The binder covers a surface of the HTH-type transcriptional activator HxlR, from Desulfovibrionaceae, where arginine-rich helices meet neighbouring strands and loops. A few aromatic and aliphatic side chains lie among the charges.

Target sequence: MKTAIAPCAVKELGDKRYRCFFELTLLVMGGKWKPIVIYHLGRAGVMRFSELRRSMAGVTERMLARQLRELEADGIVTRTVFREVPPRVEYALTDLGRGLVPILEELRDWGAAYEQAMDAEGRFRGPGYENPVPGLRSAV

Starting antibody Fv: VH: EVQLVESGGGLVQPGGSLRLSCAASGFTISDYEMHWVRQAPGKGLEWVAVIDLFSDTIAYADSVKGRFTISADTSKNTAYLQMNSLRAEDTAVYYCARKEDSELFGFFYWGQGTLVTVSS VL: DIQMTQSPSSLSASVGDRVTITCRASQDVLDFFAWYQQKPGKAPKLLIYSATNLQSGVPSRFSGSGSGTDFTLTISSLQPEDFATYYCQQADSFPFTFGQGTKVEIK

A model of the two together, with the target as the first chain:
Amino acid sequence: MKTAIAPCAVKELGDKRYRCFFELTLLVMGGKWKPIVIYHLGRAGVMRFSELRRSMAGVTERMLARQLRELEADGIVTRTVFREVPPRVEYALTDLGRGLVPILEELRDWGAAYEQAMDAEGRFRGPGYENPVPGLRSAV
Amino acid sequence: EVQLVESGGGLVQPGGSLRLSCAASGFTISDYEMHWVRQAPGKGLEWVAVIDLFSDTIAYADSVKGRFTISADTSKNTAYLQMNSLRAEDTAVYYCARKEDSELFGFFYWGQGTLVTVSS
Amino acid sequence: DIQMTQSPSSLSASVGDRVTITCRASQDVLDFFAWYQQKPGKAPKLLIYSATNLQSGVPSRFSGSGSGTDFTLTISSLQPEDFATYYCQQADSFPFTFGQGTKVEIK
Repeated sequence: MKTAIAPCAVKELGDKRYRCFFELTLLVMGGKWKPIVIYHLGRAGVMRFSELRRSMAGVTERMLARQLRELEADGIVTRTVFREVPPRVEYALTDLGRGLVPILEELRDWGAAYEQAMDAEGRFRGPGYENPVPGLRSAV
Repeated sequence: EVQLVESGGGLVQPGGSLRLSCAASGFTISDYEMHWVRQAPGKGLEWVAVIDLFSDTIAYADSVKGRFTISADTSKNTAYLQMNSLRAEDTAVYYCARKEDSELFGFFYWGQGTLVTVSS
Repeated sequence: DIQMTQSPSSLSASVGDRVTITCRASQDVLDFFAWYQQKPGKAPKLLIYSATNLQSGVPSRFSGSGSGTDFTLTISSLQPEDFATYYCQQADSFPFTFGQGTKVEIK
């Protein structure tokens, strides 16, 4: 006898709506920038805003500030303002946020494997390389 | 000490051109967003343009798009606003301002401004 | 473009009065927002950065509150030197728009 598959109920946590925990995880730490921020903070422990920005090519101050505000609101990072002139702002992971670091390390490892697979198919283009000759690579 | 000094303002006829300079000292302009803000006589503040050499960002207000060009010369630590096809409504005091390289949203440093008058 | 609407456009108040100026953004700008004071013939001066933070050297009678779309500048006890025009500004997206200004006159 087959078990009936019940429809997933919509759950709410604050302003977040989701059906499964994978969706909740993506709402908390998904997107282009949030995983990268969490990963850098996990490695460094404490980073100033300017240090984070300089470690993340292509991010603007406004994009990074939005990401950090959301991560703080979700309990993933702490933000500390030091009252000097001009003020200094530092970020660190909370204990909850640190729990994401091993997960992100697995994501990084998968990314490396994907790049290697795409290189074997001739789809990889490294920055600044002149030695790749377009069209010379074929399948395996 | 951080200082911004604007220059290059003056009287120009409609259709003419001027180049404004913002000489910076006490910091390196390639580390910050540099902005131009103008104020017509008796009017409010109007944002004009930004250059951010770090992110290769340039943007303009619609009122000046196609006529004004913002640029910078890092060897002279100076930002520029090239103003072409000037109109009477471009008459204003032009300020340069620095946005901090941080999430501190505000212009912390302003120059004293340079007056541009466009009249026949 | 994000519109910034200040209210009121002008006001008159006596020394010692509590003054409140509001600014409304046409869309959510979080705390990417600042308040400026400008006296005649002078460049604007930053009062409040990131919506709520008092700039160094600004008297504690000034305060900023709000986030998102509704922002308030408060002067708890107006002083003669506070005669000026006040501007709000959003810094969320280009063009970085200013409010039209609020002129504060001392009675």

Binder residues are marked HC (heavy chain) or LC (light chain) and numbered sequentially along each chain; unmarked residues are the target's. All structures and binding outcomes are predictions, untested by experiment. Each variant is built on and compared with the working design, the best so far.

The first variant has valine in place of LC Phe32, aspartate in place of LC Asn53 and leucine in place of LC Phe96. LC Phe32 rests on Ala65 and Arg66, LC Asn53 grazes Arg83, and LC Phe96 lies against Arg62. The predicted hold on the target is far looser. No reliable pose emerges; lost aromatic packing may be responsible, but the swaps cannot be separated.

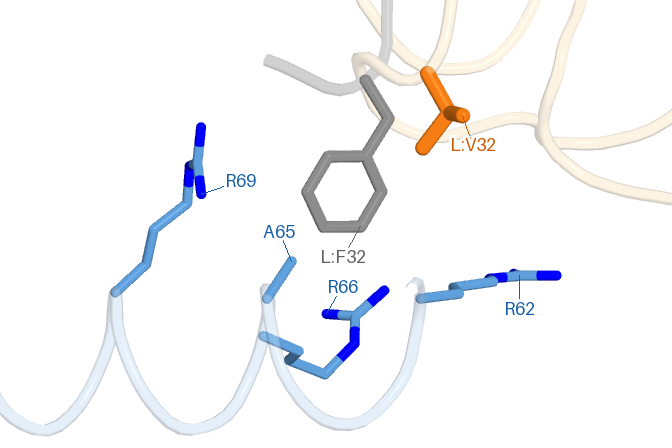
Valine (orange) in place of LC Phe32 (gray), with target residues Arg62, Ala65, Arg66 and Arg69 in blue. Each close-up shows one of several predicted models, with close polar atoms joined by dashes; a bond that most other predictions lack is treated as absent in the text.

Next comes leucine in place of HC Glu103, a CDR-H3 residue that packs against Phe49, forms salt bridges with Arg69 and Arg79, and hydrogen-bonds to Tyr91. In predicted binding, the working design has a large advantage. The variant cannot be placed with confidence, probably because leucine leaves those polar groups without a partner.

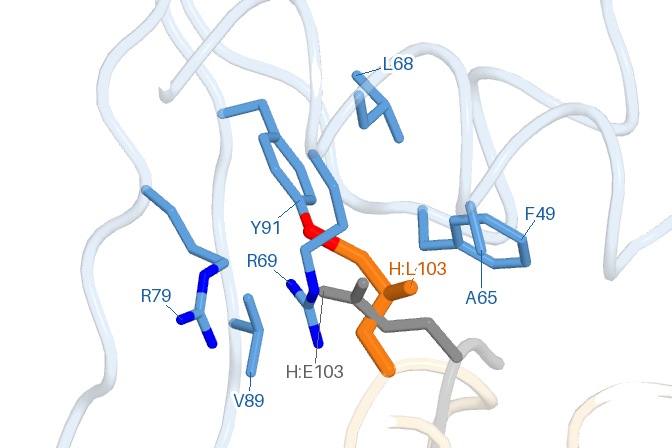
Leucine in place of HC Glu103, near Phe49, Arg69, Arg79 and Tyr91.

Serine in place of HC Phe54 comes with tyrosine in place of both LC Phe94 and LC Phe96. The HC ring lies against Arg53 and Arg54, and the LC rings against Arg62. Computed affinity declines. HC Ser54 hydrogen-bonds to Arg53 and LC Tyr94 keeps its packing, but LC Tyr96 hardly reaches Arg62. Reduced packing on the arginines may outweigh the new hydrogen bond.

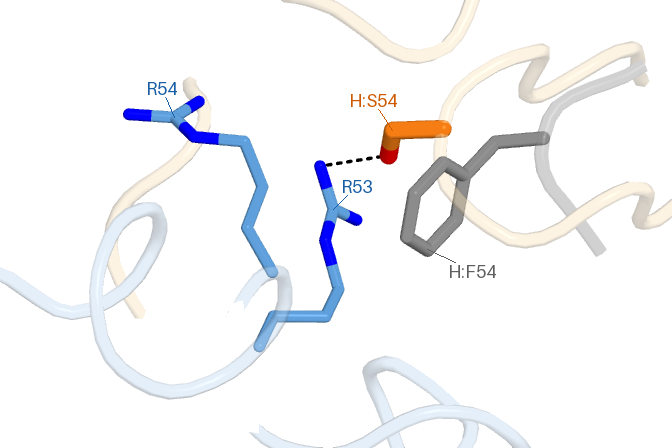
Serine in place of HC Phe54, beside Arg53 and Arg54.

With threonine in place of LC Asp31, the CDR-L1 salt-bridge partner of Arg69, predicted binding suffers. The pose is uncertain, but a neutral hydroxyl is probably a poor substitute for the charge.

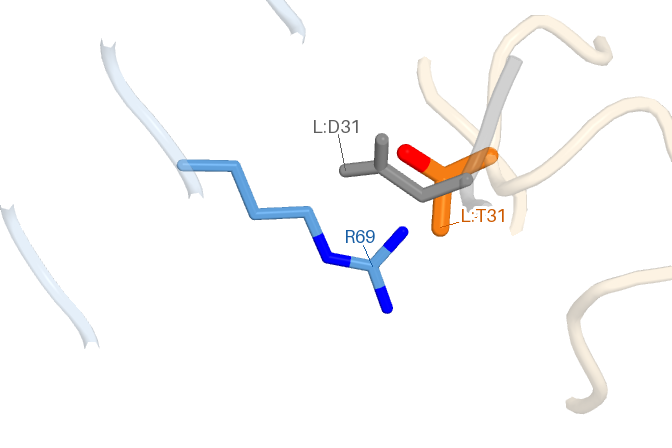
Threonine in place of LC Asp31, beside Arg69.

Histidine in place of HC Glu103 changes the side chain that pairs with Arg69 and Arg79. The outcome is a large predicted loss of binding, with no dependable pose. Histidine can form hydrogen bonds, but its mostly neutral ring presumably cannot balance the arginines.

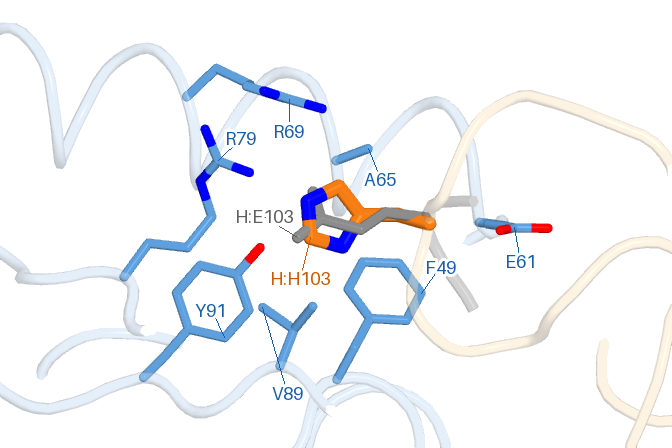
Histidine in place of HC Glu103, near Phe49, Arg69, Arg79 and Tyr91.

Another variant combines leucine in place of HC Asp52, leucine in place of HC Glu103 and glutamate in place of LC Asn53. HC Asp52 pairs with Arg53 and HC Glu103 with Arg69 and Arg79, while LC Asn53 brushes Arg83. Given these swaps, the variant is expected to fall far short of the working design in binding. Its contacts are unresolved, though HC Leu103 alone already produces a large loss.

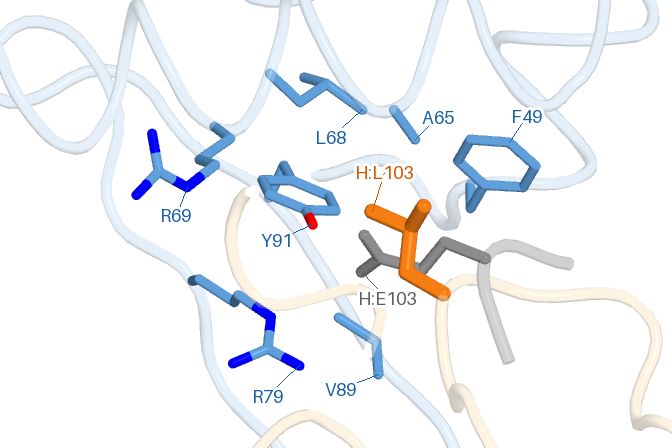
Leucine in place of HC Glu103, with Phe49, Leu68, Arg69 and Arg79.

Proline goes in place of LC Phe96, the CDR-L3 ring against Arg62. The modelled hold becomes much looser, and no clear pose forms. Proline removes the aromatic face and restricts the backbone, either of which could matter.

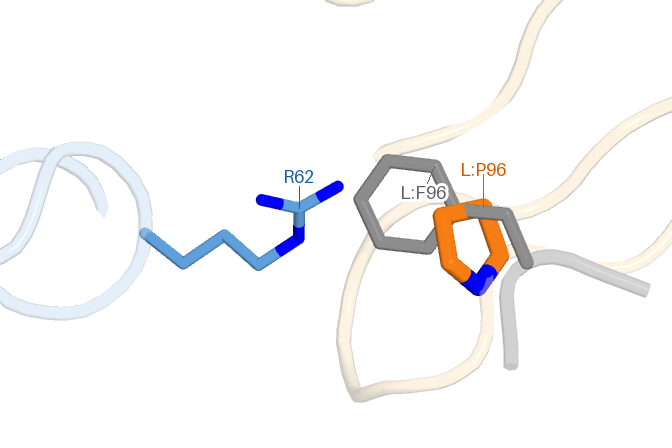
Proline in place of LC Phe96, beside Arg62.

In the same loop, tryptophan goes in place of LC Asp92, which forms a salt bridge with Arg66. The predicted binding advantage lies with the working design. Without a trustworthy pose, lost charge and added bulk both remain plausible causes.

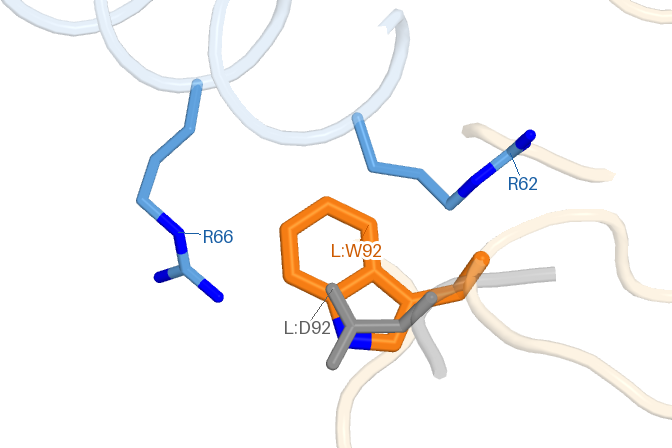
Tryptophan in place of LC Asp92, near Arg62 and Arg66.

Asparagine in place of LC Asp28 alters a CDR-L1 residue that only skims Arg66. Computed affinity is about level with that of the working design, which is still the starting Fv. The amide makes the same marginal contact, suggesting that this peripheral charge contributes little.

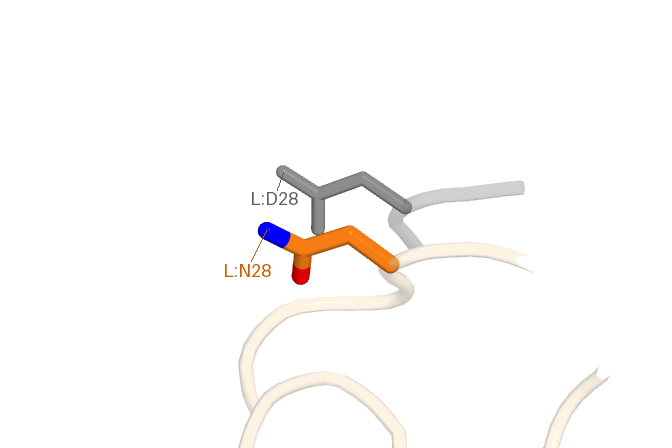
Asparagine in place of LC Asp28, with no target residue close enough to show.

Glutamate goes in place of HC Ser102, which lightly touches Phe49 and Glu61 from CDR-H3. Predicted binding improves, and this becomes the working design. HC Glu102 forms a salt bridge with Arg48, hydrogen-bonds to Ser50 and lies against Arg88, while HC Glu103 and HC Phe105 gain contacts with Glu61. The longer, charged side chain likely reaches partners that serine cannot.

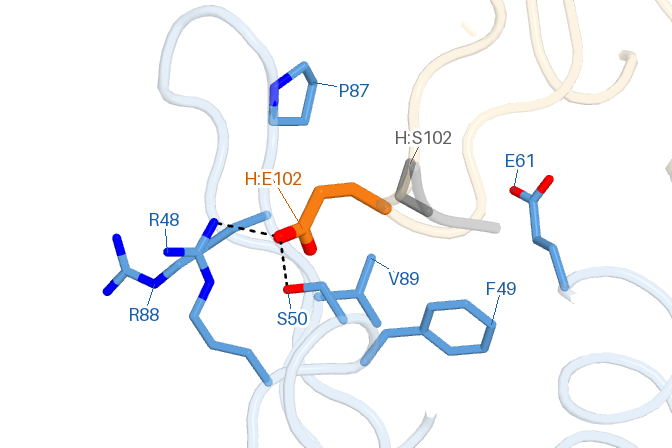
Glutamate in place of HC Ser102, near Arg48, Phe49, Ser50 and Arg88.

The next variant has tryptophan in place of HC Asp31, arginine in place of HC Glu103 and methionine in place of LC Tyr49. HC Asp31 makes a backbone hydrogen bond with Arg54, HC Glu103 bridges Arg69 and Arg79, and the framework residue LC Tyr49 rests on Pro87. The result is a steep loss of predicted binding. No pose is convincing; repulsion between arginines is a likely contributor, although the other swaps may share the blame.

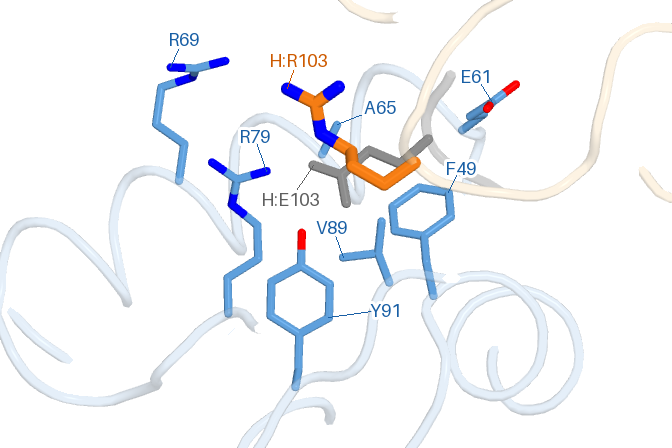
Arginine in place of HC Glu103, near Phe49, Arg69, Arg79 and Tyr91.

Glutamate in place of HC Asp101 accompanies phenylalanine in place of LC Asp31 and glycine in place of LC Asp92. HC Asp101 pairs with Arg53 and Arg54, LC Asp31 with Arg69, and LC Asp92 with Arg66. The variant is expected to bind less well than the working design. HC Glu101 keeps Arg54 and meets Ser50, LC Phe31 lies on Arg69, and LC Gly92 makes a backbone hydrogen bond with Arg62. The missing LC salt bridges, along with reduced packing on Arg66 and Arg88, plausibly explain the decline.

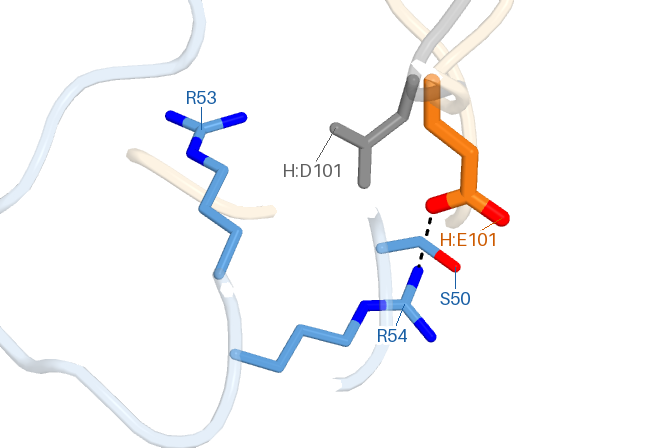
Glutamate in place of HC Asp101, near Ser50, Arg53 and Arg54.

Serine in place of HC Asp101 is combined with methionine in place of HC Glu103 and glutamate in place of LC Val29. Between them, the original HC acids engage Arg53, Arg54, Arg69 and Arg79, while LC Val29 grazes Arg66. The predicted hold is far looser. HC Ser101 makes only glancing contacts, HC Met103 rests on Ala65, and LC Glu29 finds no lasting partner. The lost CDR-H3 salt bridges are the probable cause, and an unpaired acid elsewhere does not compensate.

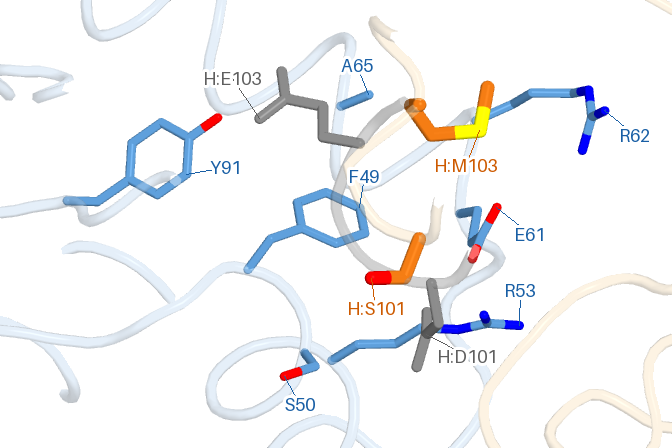
Methionine in place of HC Glu103 and serine in place of HC Asp101, near Phe49, Ser50, Glu61 and Ala65.

Aspartate in place of HC Thr57 comes with leucine in place of HC Glu103 and glycine in place of LC Asp92. The threonine has no regular target contact, whereas HC Glu103 pairs with Arg69 and Arg79, and LC Asp92 with Arg66. Predicted binding strongly favors the working design. The pose is unresolved, but the loss fits the other variants that remove these acids.

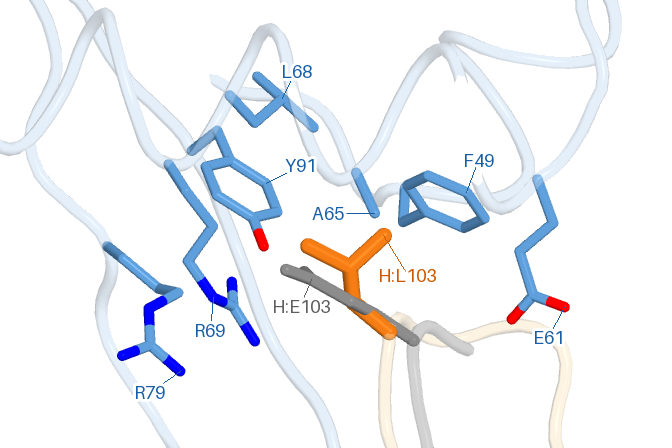
Leucine in place of HC Glu103, with Phe49, Glu61, Arg69 and Arg79.

Aspartate in place of HC Glu103 shortens a residue that bridges Arg69 and Arg79 and also contacts Phe49, Glu61, Ala65 and Tyr91. Computed affinity improves, and the swap joins HC Glu102 in the working design. HC Asp103 keeps the salt bridges and the Tyr91 hydrogen bond, and adds backbone hydrogen bonds with Arg69 and Arg79. HC Leu104 now meets Val89 and LC Tyr49 hydrogen-bonds to Arg83, though some contacts with Ser50, Glu61 and Ala65 disappear. The shorter acid may seat the loop better while preserving its charge.

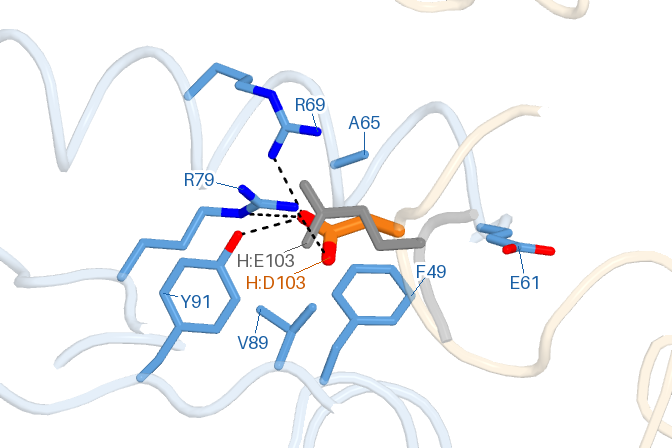
Aspartate in place of HC Glu103, near Phe49, Arg69, Arg79 and Tyr91.

With proline in place of HC Asp101, which now packs against Ser50 and pairs with Arg54, predicted binding is essentially unaffected. The swap is not kept. Proline only brushes Phe49, Ser50 and Glu61, but a new hydrogen bond from HC Glu102 to the Val89 backbone may offset the lost salt bridge.

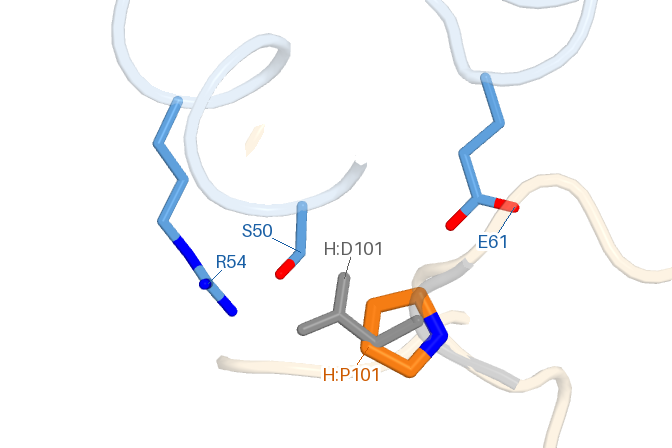
Proline in place of HC Asp101, near Ser50, Arg54 and Glu61.

Another variant has leucine in place of HC Phe54, glutamine in place of HC Lys99 and glutamate in place of HC Asp101. HC Phe54 lies on Arg53 and Arg54, HC Lys99 pairs with Glu61, and HC Asp101 contacts Ser50 and Arg54. The outcome is a predicted gain in binding, and all three swaps are kept. HC Leu54 preserves the packing, HC Gln99 hydrogen-bonds to Glu61, and HC Glu101 adds a salt bridge with Arg48. HC Ser55 also gains contact with Thr60. The acid's longer reach may help, but no swap can be credited individually.

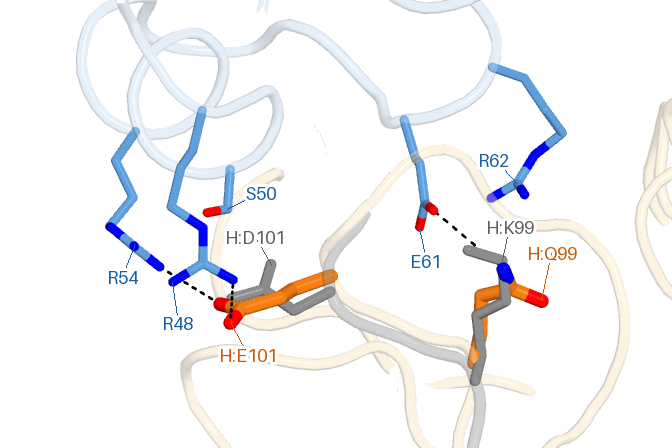
Glutamate in place of HC Asp101 and glutamine in place of HC Lys99, near Arg48, Ser50, Arg54 and Glu61.

That variant is the best overall and is predicted to bind far better than the start. It carries HC Leu54, HC Gln99, HC Glu101, HC Glu102 and HC Asp103, with an unchanged LC.

Final sequence: VH: EVQLVESGGGLVQPGGSLRLSCAASGFTISDYEMHWVRQAPGKGLEWVAVIDLLSDTIAYADSVKGRFTISADTSKNTAYLQMNSLRAEDTAVYYCARQEEEDLFGFFYWGQGTLVTVSS VL: DIQMTQSPSSLSASVGDRVTITCRASQDVLDFFAWYQQKPGKAPKLLIYSATNLQSGVPSRFSGSGSGTDFTLTISSLQPEDFATYYCQQADSFPFTFGQGTKVEIK

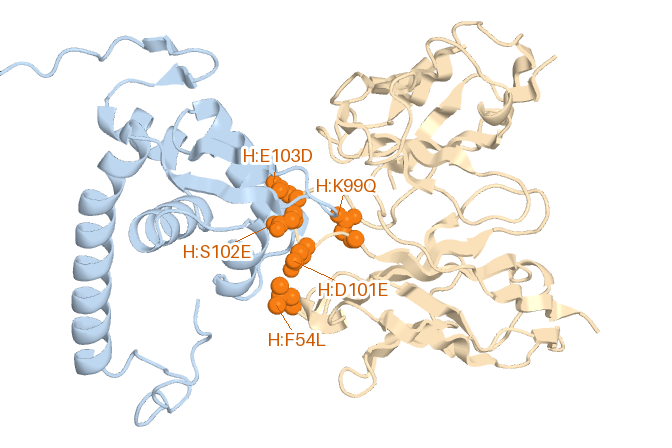
The final complex, with the target pale blue, the binder pale orange and side chains that differ from the start as orange spheres.

The predictions favor acids placed where they can pair with this target's arginines. The clearest case is HC position 103, facing Arg69, Arg79 and Tyr91: aspartate outperforms glutamate, and every variant with a neutral or basic residue there fares far worse. HC Glu102 extends the acidic patch to Arg48, while LC Asp31 and LC Asp92 are worth keeping for Arg69 and Arg66. Charge appears less important at the peripheral LC position 28 and at HC position 101, which tolerates proline.

Around these acids, the predictions favor nonpolar packing: LC Phe96 on Arg62 and, on less direct evidence, LC Phe32 on Ala65 and Arg66, and leucine or phenylalanine at HC position 54. They argue against proline at LC position 96 and against trading the key acids for uncharged or positive side chains.